# Designing a minibinder against Csm2

The target is the bacterial CRISPR system Cms protein Csm2.

Target sequence: MRRMQESYGLPHHSRFTRSEEMTMGKQQNYHPRNNQNTQDVEVLFDPSKPKSELLDTIAEEQAKVLGKINSNQLRRFFSDIKNLYRRLESRSQGKDPEIRRKVYQNEIEPLFKMVRSKASYAMRKGGQGQAPREFCTFLQEAIKRVPPSNVEAFELFTLHFEAVVGFLYGKGKVSK

Starting binder sequence: MNEEEDSENRKRLKELFARIASELGRDSSELEKYFKNMSEEEVEFYLDLARFFFRYFKRFGDKSLLYEFFDFLLRFFR

Structure prediction before any mutation:
Amino acid sequence: MRRMQESYGLPHHSRFTRSEEMTMGKQQNYHPRNNQNTQDVEVLFDPSKPKSELLDTIAEEQAKVLGKINSNQLRRFFSDIKNLYRRLESRSQGKDPEIRRKVYQNEIEPLFKMVRSKASYAMRKGGQGQAPREFCTFLQEAIKRVPPSNVEAFELFTLHFEAVVGFLYGKGKVSK
Amino acid sequence: MNEEEDSENRKRLKELFARIASELGRDSSELEKYFKNMSEEEVEFYLDLARFFFRYFKRFGDKSLLYEFFDFLLRFFR
């Protein structure tokens, strides 16, 4: 499959903060699941990157490192994010950009941060309802990378996330 | 919306997939049967997703991802 992803290569800069790396996998105070010492799915979302890259090569590379996910789980997270974007549009379209920023800050951003909590809980649910760790880690960290009150970065995230979901489907990583 | 008639988003979804199928030399009628029975939330999801793949194809000229998406959905819904 020729997608030009190799022309950009893997990112060489560290996206992980040192605190994030140091807290999750190094203390060995967890259960004996063999592959859980690796929580380091590489999260590539960076709102300073060009929009065209976020929608193309960066999103494809992100999808490559994610595991399979159930279609219902994926759809719920996708809908959560898209509904926030639609609400922002409904509440702020055609208005002063400062009003749009305040709508984001006051109404959308708190709900956006709750999606991060939902991903954390979905990852920790036992049994059949558990969401894939890699996807949930990606979603949590990518949301964290949207700076406070930055509606433009939120919008970039929503486009990037949509593209990542698209590549998950295109690579056959979505199960029933 | 009218539960017997297509909502605007459902019409757009069917139209977009007909365009996608045309680009691929394929027929969209089987997928349209699945679109008929979807909830409005599902229709919005697949419409957004189809728009991504079509814009990607238009921007980069790459039909392979569009073909993989179409073929995957046929297998996924069957």
């Amino acid at each position: 499959m020729r997608r030009m992803q190799e022309s950009y290569g893997l990112p060489h800069h560290s996206r992980f903060t040192r605190s994030e790396e140091m807290t999750m996998g190094k203390q060995q105070n967890y259960h004996p699941r063999n592959n859980q010492n690796t929580q380091d799915v590489e999260v590539l979302f960076d709102p300073s990157k060009p929009k065209s890259e976020l929608l193309d090569t960066i999103a494809e590379e992100q999808a490559k490192v994610l595991g399979k996910i159930n279609s219902n789980q994926l759809r719920r997270f996708f809908s959560d994010i898209k509904n926030l974007y639609r609400r922002l549009e409904s509440r702020s379209q055609g208005k002063d950009p400062e009003i749009r920023r305040k709508v984001y800050q006051n109404e959308i951003e708190p709900l956006f941060k709750m999606v991060r909590s939902k991903a954390s809980y979905a990852m920790r649910k036992g049994g059949q309802g558990q969401a894939p760790r890699e996807f949930c880690t990606f979603l949590q960290e990518a949301i964290k990378r949207v700076p406070p009150s930055n509606v433009e970065a939120f919008e970039l995230f929503t486009l990037h996330f949509e593209a990542v979901v698209g590549f998950l489907y295109g690579k056959g990583k979505v199960s029933k | 919306m009218n539960e017997e008639e297509d909502s605007e988003n459902r019409k757009r979804l069917k139209e977009l997939f007909a365009r996608i199928a045309s680009e691929l030399g394929r027929d969209s009628s089987e997928l349209e049967k699945y679109f008929k029975n979807m909830s409005e939330e599902e229709v919005e999801f697949y419409l957004d997703l189809a728009r991504f793949f079509f814009r990607y194809f238009k921007r980069f000229g790459d039909k392979s991802l569009l073909y993989e998406f179409f073929d995957f959905l046929l297998r996924f819904f069957r």

All structures and binding outcomes here come from computation, and none has been measured.

## Phe52→Ala and Phe76→Val

The starting binder is the first baseline. Its Phe52, in helix 3, rests on target Ala163, Gly166 and Phe167. Its Phe76, in helix 4, contacts target Ser71 and Lys176, with a backbone hydrogen bond to the lysine. How would Phe52→Ala with Phe76→Val change predicted engagement with the target?

Engagement weakens greatly, and the variant cannot be placed reliably. Both mutations shrink an aromatic side chain, probably leaving gaps, but their effects cannot be separated.

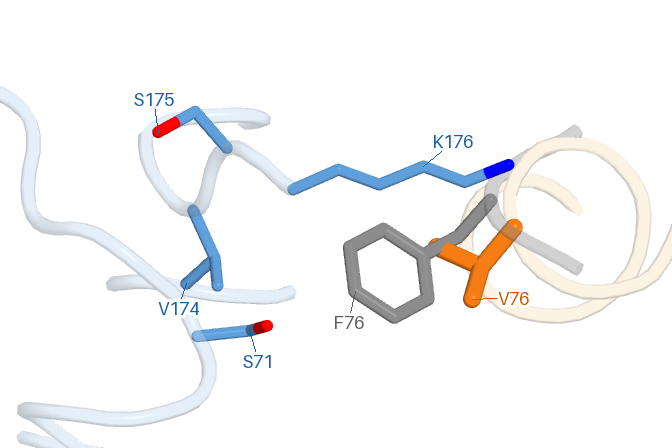
Phe76→Val overlaid on the baseline pose by target Ser71, Val174, Ser175 and Lys176, with the old side chain gray, the new one orange and target residues blue. Only one of the repeated predictions is pictured each time, with dashes for its possible hydrogen bonds; the text follows the consensus of the predictions, so the two can differ.

## Phe52→Asn and Phe69→Trp

Binder Phe52 covers the target surface around Gly166, while Phe69, in helix 4, only grazes target Tyr169. Would swapping in Phe52→Asn and Phe69→Trp be an upgrade for predicted binding?

No, a severe downgrade, with no dependable binding arrangement. Small, polar asparagine may cover this nonpolar patch poorly, though the bulkier Trp69 could also be responsible.

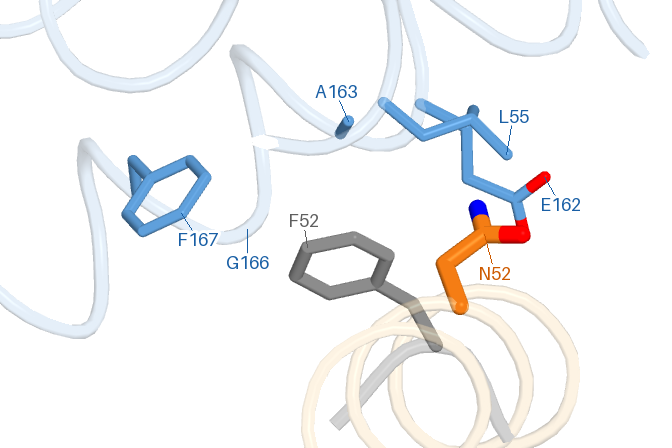
Phe52→Asn overlaid on the baseline pose near target Glu162, Ala163, Gly166 and Phe167.

## Asp48→Met

Binder Asp48, in helix 3, touches target Phe78 and forms salt bridges with Lys82 and Arg86, although it also lies near the target's negative Glu162. Does Asp48→Met make the binder less effective in the model?

Yes, far less effective, and no convincing complex emerges. The attraction to the basic residues apparently matters more than relief from the nearby like charge.

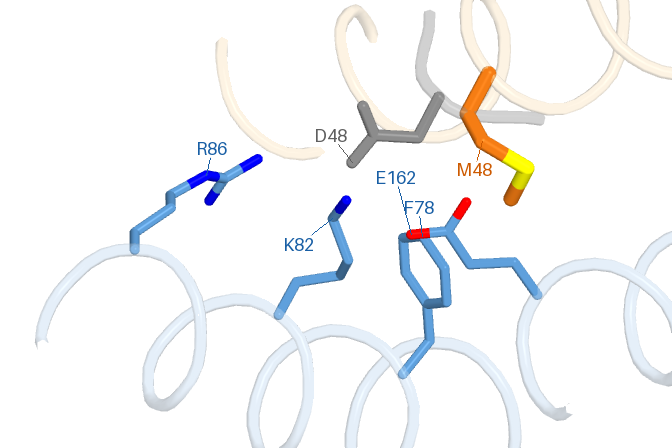
Asp48→Met beside target Phe78, Lys82, Arg86 and Glu162.

## Glu42→Asp and Phe45→Tyr

In binder helix 3, Glu42 forms a salt bridge with target Arg75, and Phe45 nestles against target Arg75, Phe78, Val165 and Tyr169. Are Glu42→Asp and Phe45→Tyr together predicted to be beneficial, detrimental or neutral?

Strongly detrimental, leaving the binder's placement uncertain. Aspartate may fall short of the arginine, or tyrosine's hydroxyl may not fit the largely nonpolar site.

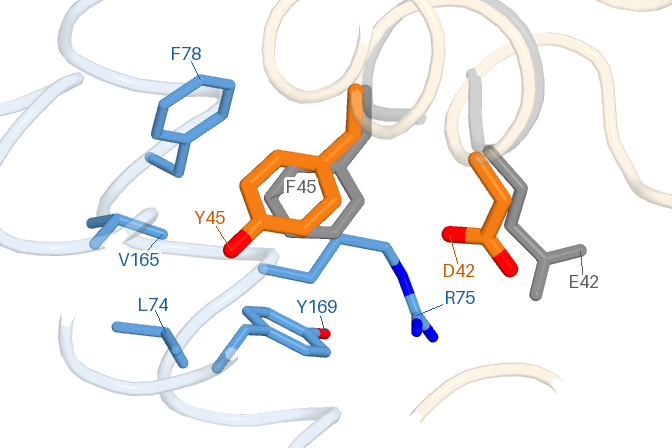
Phe45→Tyr and Glu42→Asp overlaid on the baseline pose near target Arg75, Phe78, Val165 and Tyr169.

## Arg59→Lys and Arg75→Thr

Binder Arg59, in helix 3, brushes target Ser52 and Leu55. The binder's own Arg75, in helix 4, just reaches target Lys176. Is predicted binding up, down or flat after Arg59→Lys and Arg75→Thr?

Up, and both mutations carry into a new baseline. Neither new residue keeps a steady contact, but binder Tyr46 gains a hydrogen bond to target Tyr169. Removing a positive charge near target Lys176 may help, though neither mutation is tested alone.

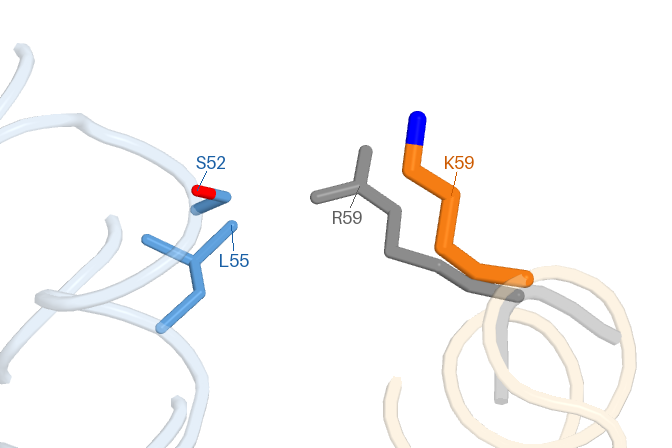
Arg59→Lys near target Ser52 and Leu55.

## Leu49→Ile and Glu68→Leu

Binder Leu49, in helix 3, lies against target Val165 and Tyr169, while Glu68, in helix 4, skims target Gly170. Are Leu49→Ile and Glu68→Leu likely to harm modelled binding?

Yes, they are likely harmful, so the baseline stays. Ile49 contacts target Phe78, Val165 and Gly166 but loses Tyr169, and Leu68 still only skims Gly170. The altered packing could explain the decline, as could the loss of an exposed charge.

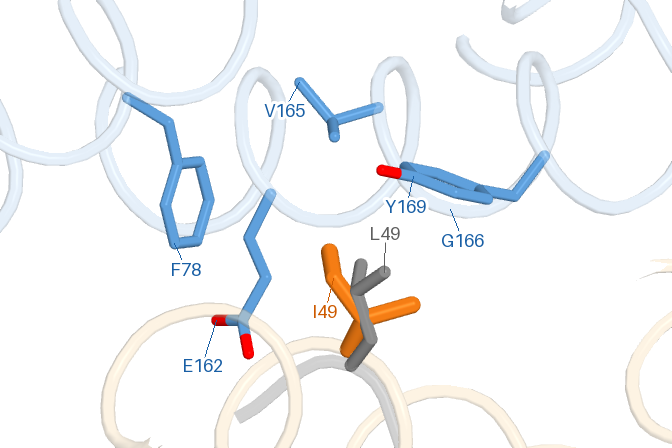
Leu49→Ile among target Phe78, Glu162, Val165, Gly166 and Tyr169.

## Tyr56→Leu and Glu68→Leu

Binder Tyr56, in helix 3, leans on target Asp56 and Phe167 and hydrogen-bonds to the aspartate. Binder Glu68 has only its faint contact with target Gly170. How would Tyr56→Leu with Glu68→Leu change computed engagement?

It weakens sharply, and no trustworthy complex results. Leucine has neither tyrosine's ring nor its hydroxyl, which is a plausible cause. However, Leu68 appears in both this setback and the previous one and may contribute.

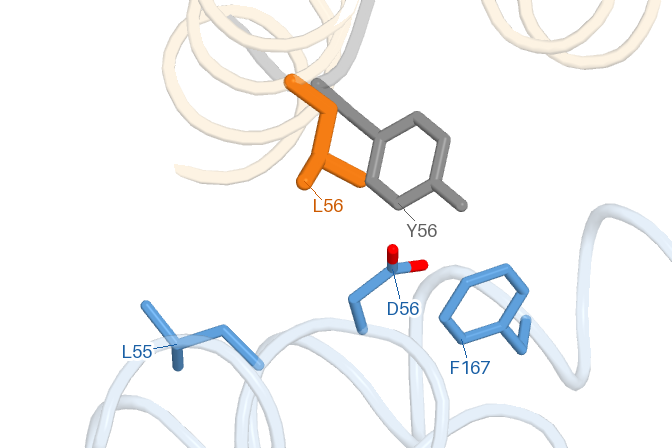
Tyr56→Leu near target Leu55, Asp56 and Phe167.

## Leu73→Gln

Binder Leu73, in helix 4, sits against target Tyr169. Suppose someone swaps in Leu73→Gln: is that a predicted upgrade?

No, a major downgrade, with no reliable fit to the target. A polar amide is probably a poor replacement for leucine against the ring, and it may also loosen the binder's own packing.

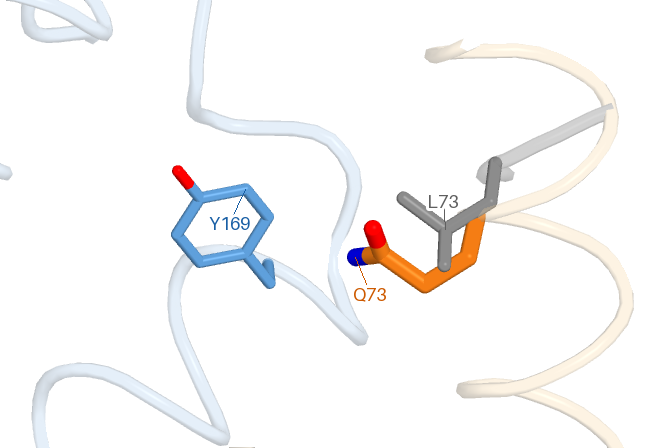
Leu73→Gln next to target Tyr169.

## Phe76→Glu

In the current baseline, binder Phe76 spans target Ser71, Val174, Ser175 and Lys176, and its backbone hydrogen-bonds to Lys176. Does Phe76→Glu render the binder less effective at predicted binding?

Yes, less effective. Glu76 forms a salt bridge with target Lys176 but gives up the other partners and the backbone bond. Binder Phe45 also loses target Val165, and binder Tyr46 loses target Tyr169. The charge pair seems unable to replace the ring's broad coverage.

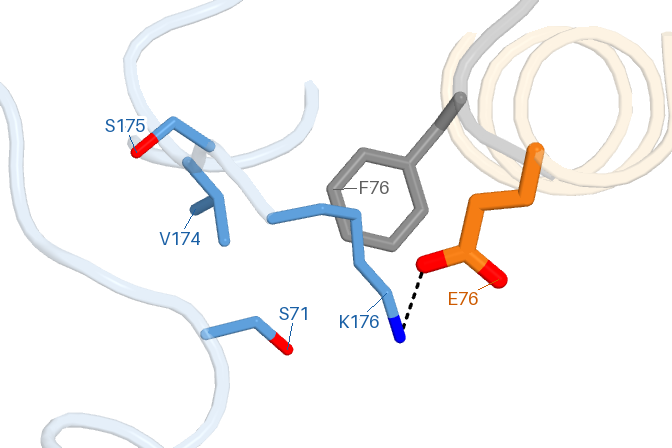
Phe76→Glu by target Ser71, Val174, Ser175 and Lys176.

## Glu44→Trp

Binder Glu44, in helix 3, lies along target Arg86 and forms a salt bridge with it. Which label fits the predicted effect of Glu44→Trp: beneficial, detrimental or neutral?

Detrimental. Trp44 still touches the arginine, but the salt bridge is gone, suggesting that opposite charge serves better here than a large ring.

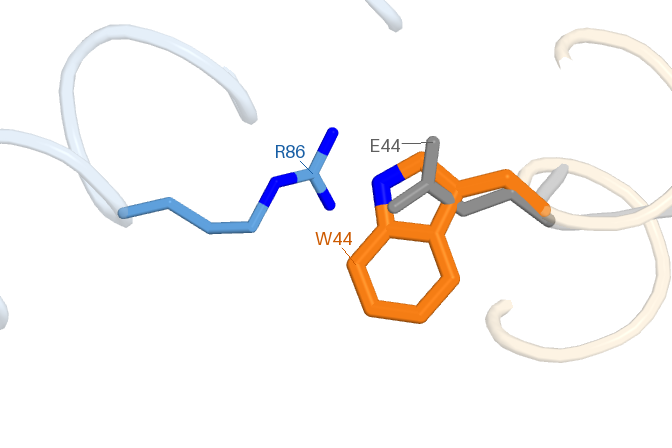
Glu44→Trp beside target Arg86.

## Phe60→Arg

Binder Phe60, in helix 3, rests against target Asp56. Does modelled binding go up, down or stay flat after Phe60→Arg?

Far down, and the model cannot settle on a complex. Arginine could in principle pair with the aspartate, so the contacts do not explain this well. The ring may help support the binder's structure.

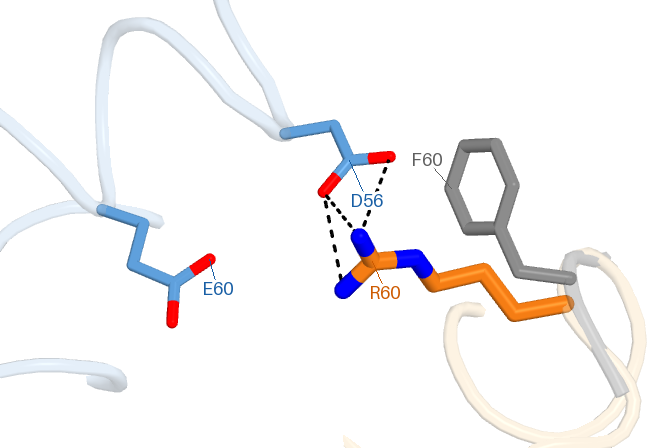
Phe60→Arg near target Asp56 and Glu60.

## Tyr46→Met and Asp48→Val

Binder Tyr46, in helix 3, contacts and hydrogen-bonds to target Tyr169. Binder Asp48 now touches target Phe78 and pairs with Arg86, still close to Glu162. Are Tyr46→Met and Asp48→Val likely to be harmful to computed binding?

Yes, likely very harmful, with no credible placement. The variant gives up both the hydroxyl and the negative charge. Losing the charge may suffice, judging by Asp48→Met, but each mutation's share is unknown.

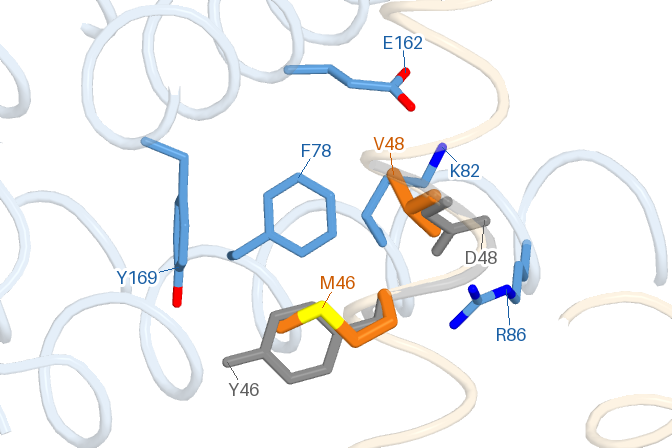
Asp48→Val and Tyr46→Met overlaid on the baseline pose near target Phe78, Lys82, Arg86, Glu162 and Tyr169.

## Phe45→Ile and Leu65→Phe

Binder Phe45 fits among target Arg75, Phe78, Val165 and Tyr169, while Leu65, in helix 4, meets target Phe167. What would Phe45→Ile with Leu65→Phe do to predicted engagement?

It falls steeply, and the binder's position becomes uncertain. Isoleucine may underfill its site, or Phe65 may crowd its neighbors. Taken with the Tyr45 variant, this hints at a need for phenylalanine's particular shape, though both variants carry another mutation.

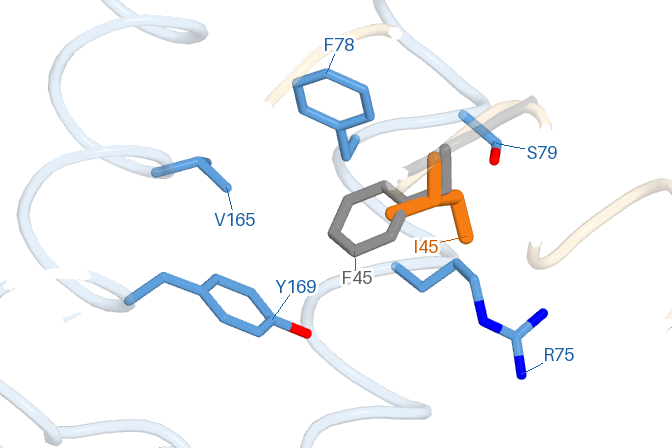
Phe45→Ile overlaid on the baseline pose near target Arg75, Phe78, Val165 and Tyr169.

## Arg19→Lys and Glu68→Asp

Binder Arg19, in helix 1, makes no lasting contact with the target, and Glu68 grazes target Gly170. Would swapping in Arg19→Lys and Glu68→Asp upgrade modelled binding?

Yes, an upgrade, and both join the baseline. Lys19 has no steady target contact either, and Asp68 still grazes Gly170. Both mutations preserve charge, and the contacts offer no explanation for the gain.

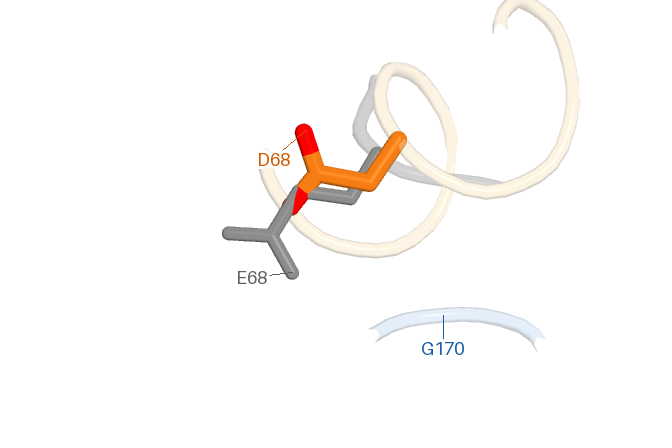
Glu68→Asp near target Gly170.

## Phe52→Trp

Binder Phe52 now lies across target Glu162, Ala163, Gly166 and Phe167. Does Phe52→Trp leave the binder less effective in the prediction?

No, much more effective, and this variant becomes the baseline. Trp52 keeps the same partners, and binder Phe69 now packs against target Tyr169. Glycine has no side chain, so target Gly166 probably leaves room that the larger ring fills better. That reading also fits the poor results of the variants with alanine or asparagine here.

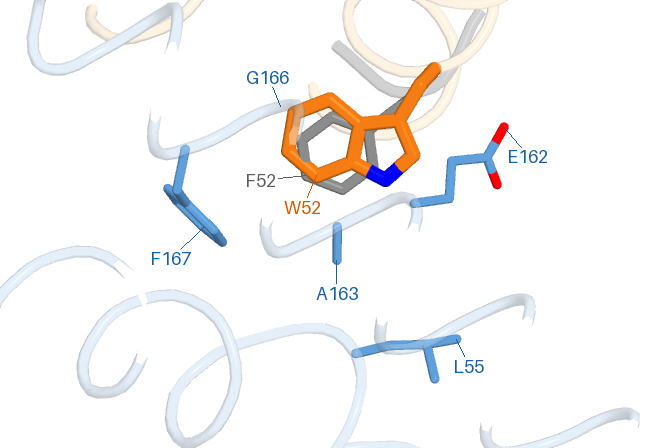
Phe52→Trp by target Glu162, Ala163, Gly166 and Phe167.

## Asp48→Tyr and Arg55→Ser

In this baseline, binder Asp48 touches target Phe78 and Lys82 and forms a salt bridge with Arg86. Binder Arg55, also in helix 3, pairs with target Glu162. Is the computed effect of Asp48→Tyr with Arg55→Ser beneficial, detrimental or neutral?

Highly detrimental, and no dependable complex forms. Neither new residue can keep its predecessor's salt bridge, and either loss could be responsible.

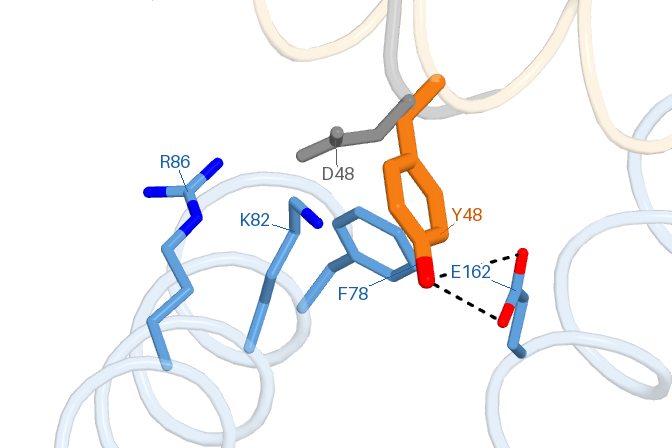
Asp48→Tyr among target Phe78, Lys82, Arg86 and Glu162.

## Phe76→Glu with Trp52 present

Binder Phe76 still covers target Ser71 and Val174 through Lys176, and keeps its backbone hydrogen bond. Is predicted binding up, down or flat after Phe76→Glu on this baseline?

Down by a wide margin. Glu76 touches only target Lys176, this time without a salt bridge. Binder Glu42 loses its packing against target Arg75, binder Phe45 loses target Val165, and binder Tyr46 loses its hydrogen bond to target Tyr169. In both backgrounds, the ring appears to steady distant parts of the interface.

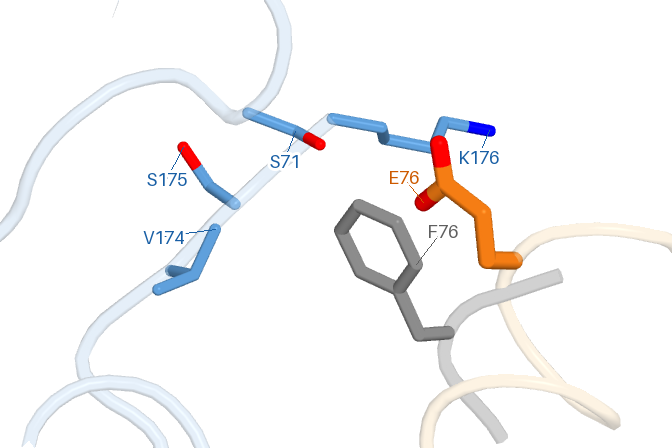
Phe76→Glu near target Ser71, Val174, Ser175 and Lys176.

## Asp48→Tyr alone

Binder Asp48 meets target Phe78, Lys82 and Arg86 as before, and binder Arg55 stays in place. Is Asp48→Tyr by itself expected to harm binding?

Yes, severely, again with no reliable placement. This mutation is thus enough to cause a large predicted loss without Arg55→Ser. Methionine, valine and tyrosine differ in shape but all lack a negative charge, which points to charge as the need here.

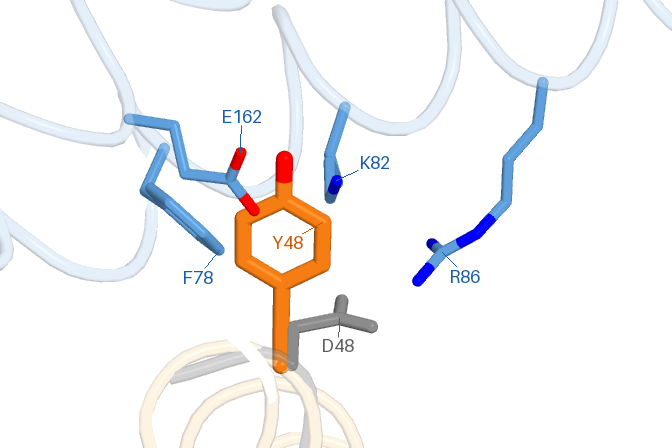
Asp48→Tyr overlaid on the baseline pose near target Phe78, Lys82, Arg86 and Glu162.

## What Csm2 wants from a binder

The best design carries Arg19→Lys, Phe52→Trp, Arg59→Lys, Glu68→Asp and Arg75→Thr. Its predicted binding is far better than the starting binder's, and its interface is modelled with confidence.

Final binder sequence: MNEEEDSENRKRLKELFAKIASELGRDSSELEKYFKNMSEEEVEFYLDLARWFFRYFKKFGDKSLLYDFFDFLLTFFR

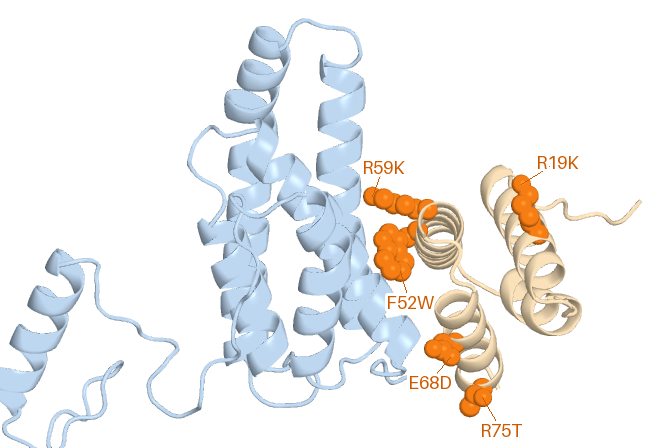
The whole final complex, with the target pale blue, the binder pale orange and the side chains that differ from the start as orange spheres.

The predictions favor broad nonpolar coverage of the target helix from Glu162 to Gly170, supplied by binder helices 3 and 4. A large aromatic at binder position 52 suits the surface around target Gly166, and tryptophan gives the only gain traced to a single mutation. Binder Phe45, Tyr46, Leu49, Phe53, Phe69, Phe72 and Leu73 surround target Tyr169, with Tyr46 adding a hydrogen bond. Binder Phe76 covers the target loop ending at Lys176, while binder Tyr56 and Phe60 meet target Asp56, and binder Tyr56 and Leu65 meet target Phe167.

Beside this patch, the predictions favor complementary charges: binder Glu42 for target Arg75, binder Glu44 and Asp48 for target Arg86, and binder Arg55 for target Glu162. The evidence is firmest at positions 44 and 48, which are each changed alone.

The model disfavors removing those acids, making Leu73 polar, or trading Phe60 or Phe76 for a charged residue, even beside an opposite charge on the target. Paired mutations suggest similar caution about shrinking position 52 or reshaping positions 45, 49 and 56.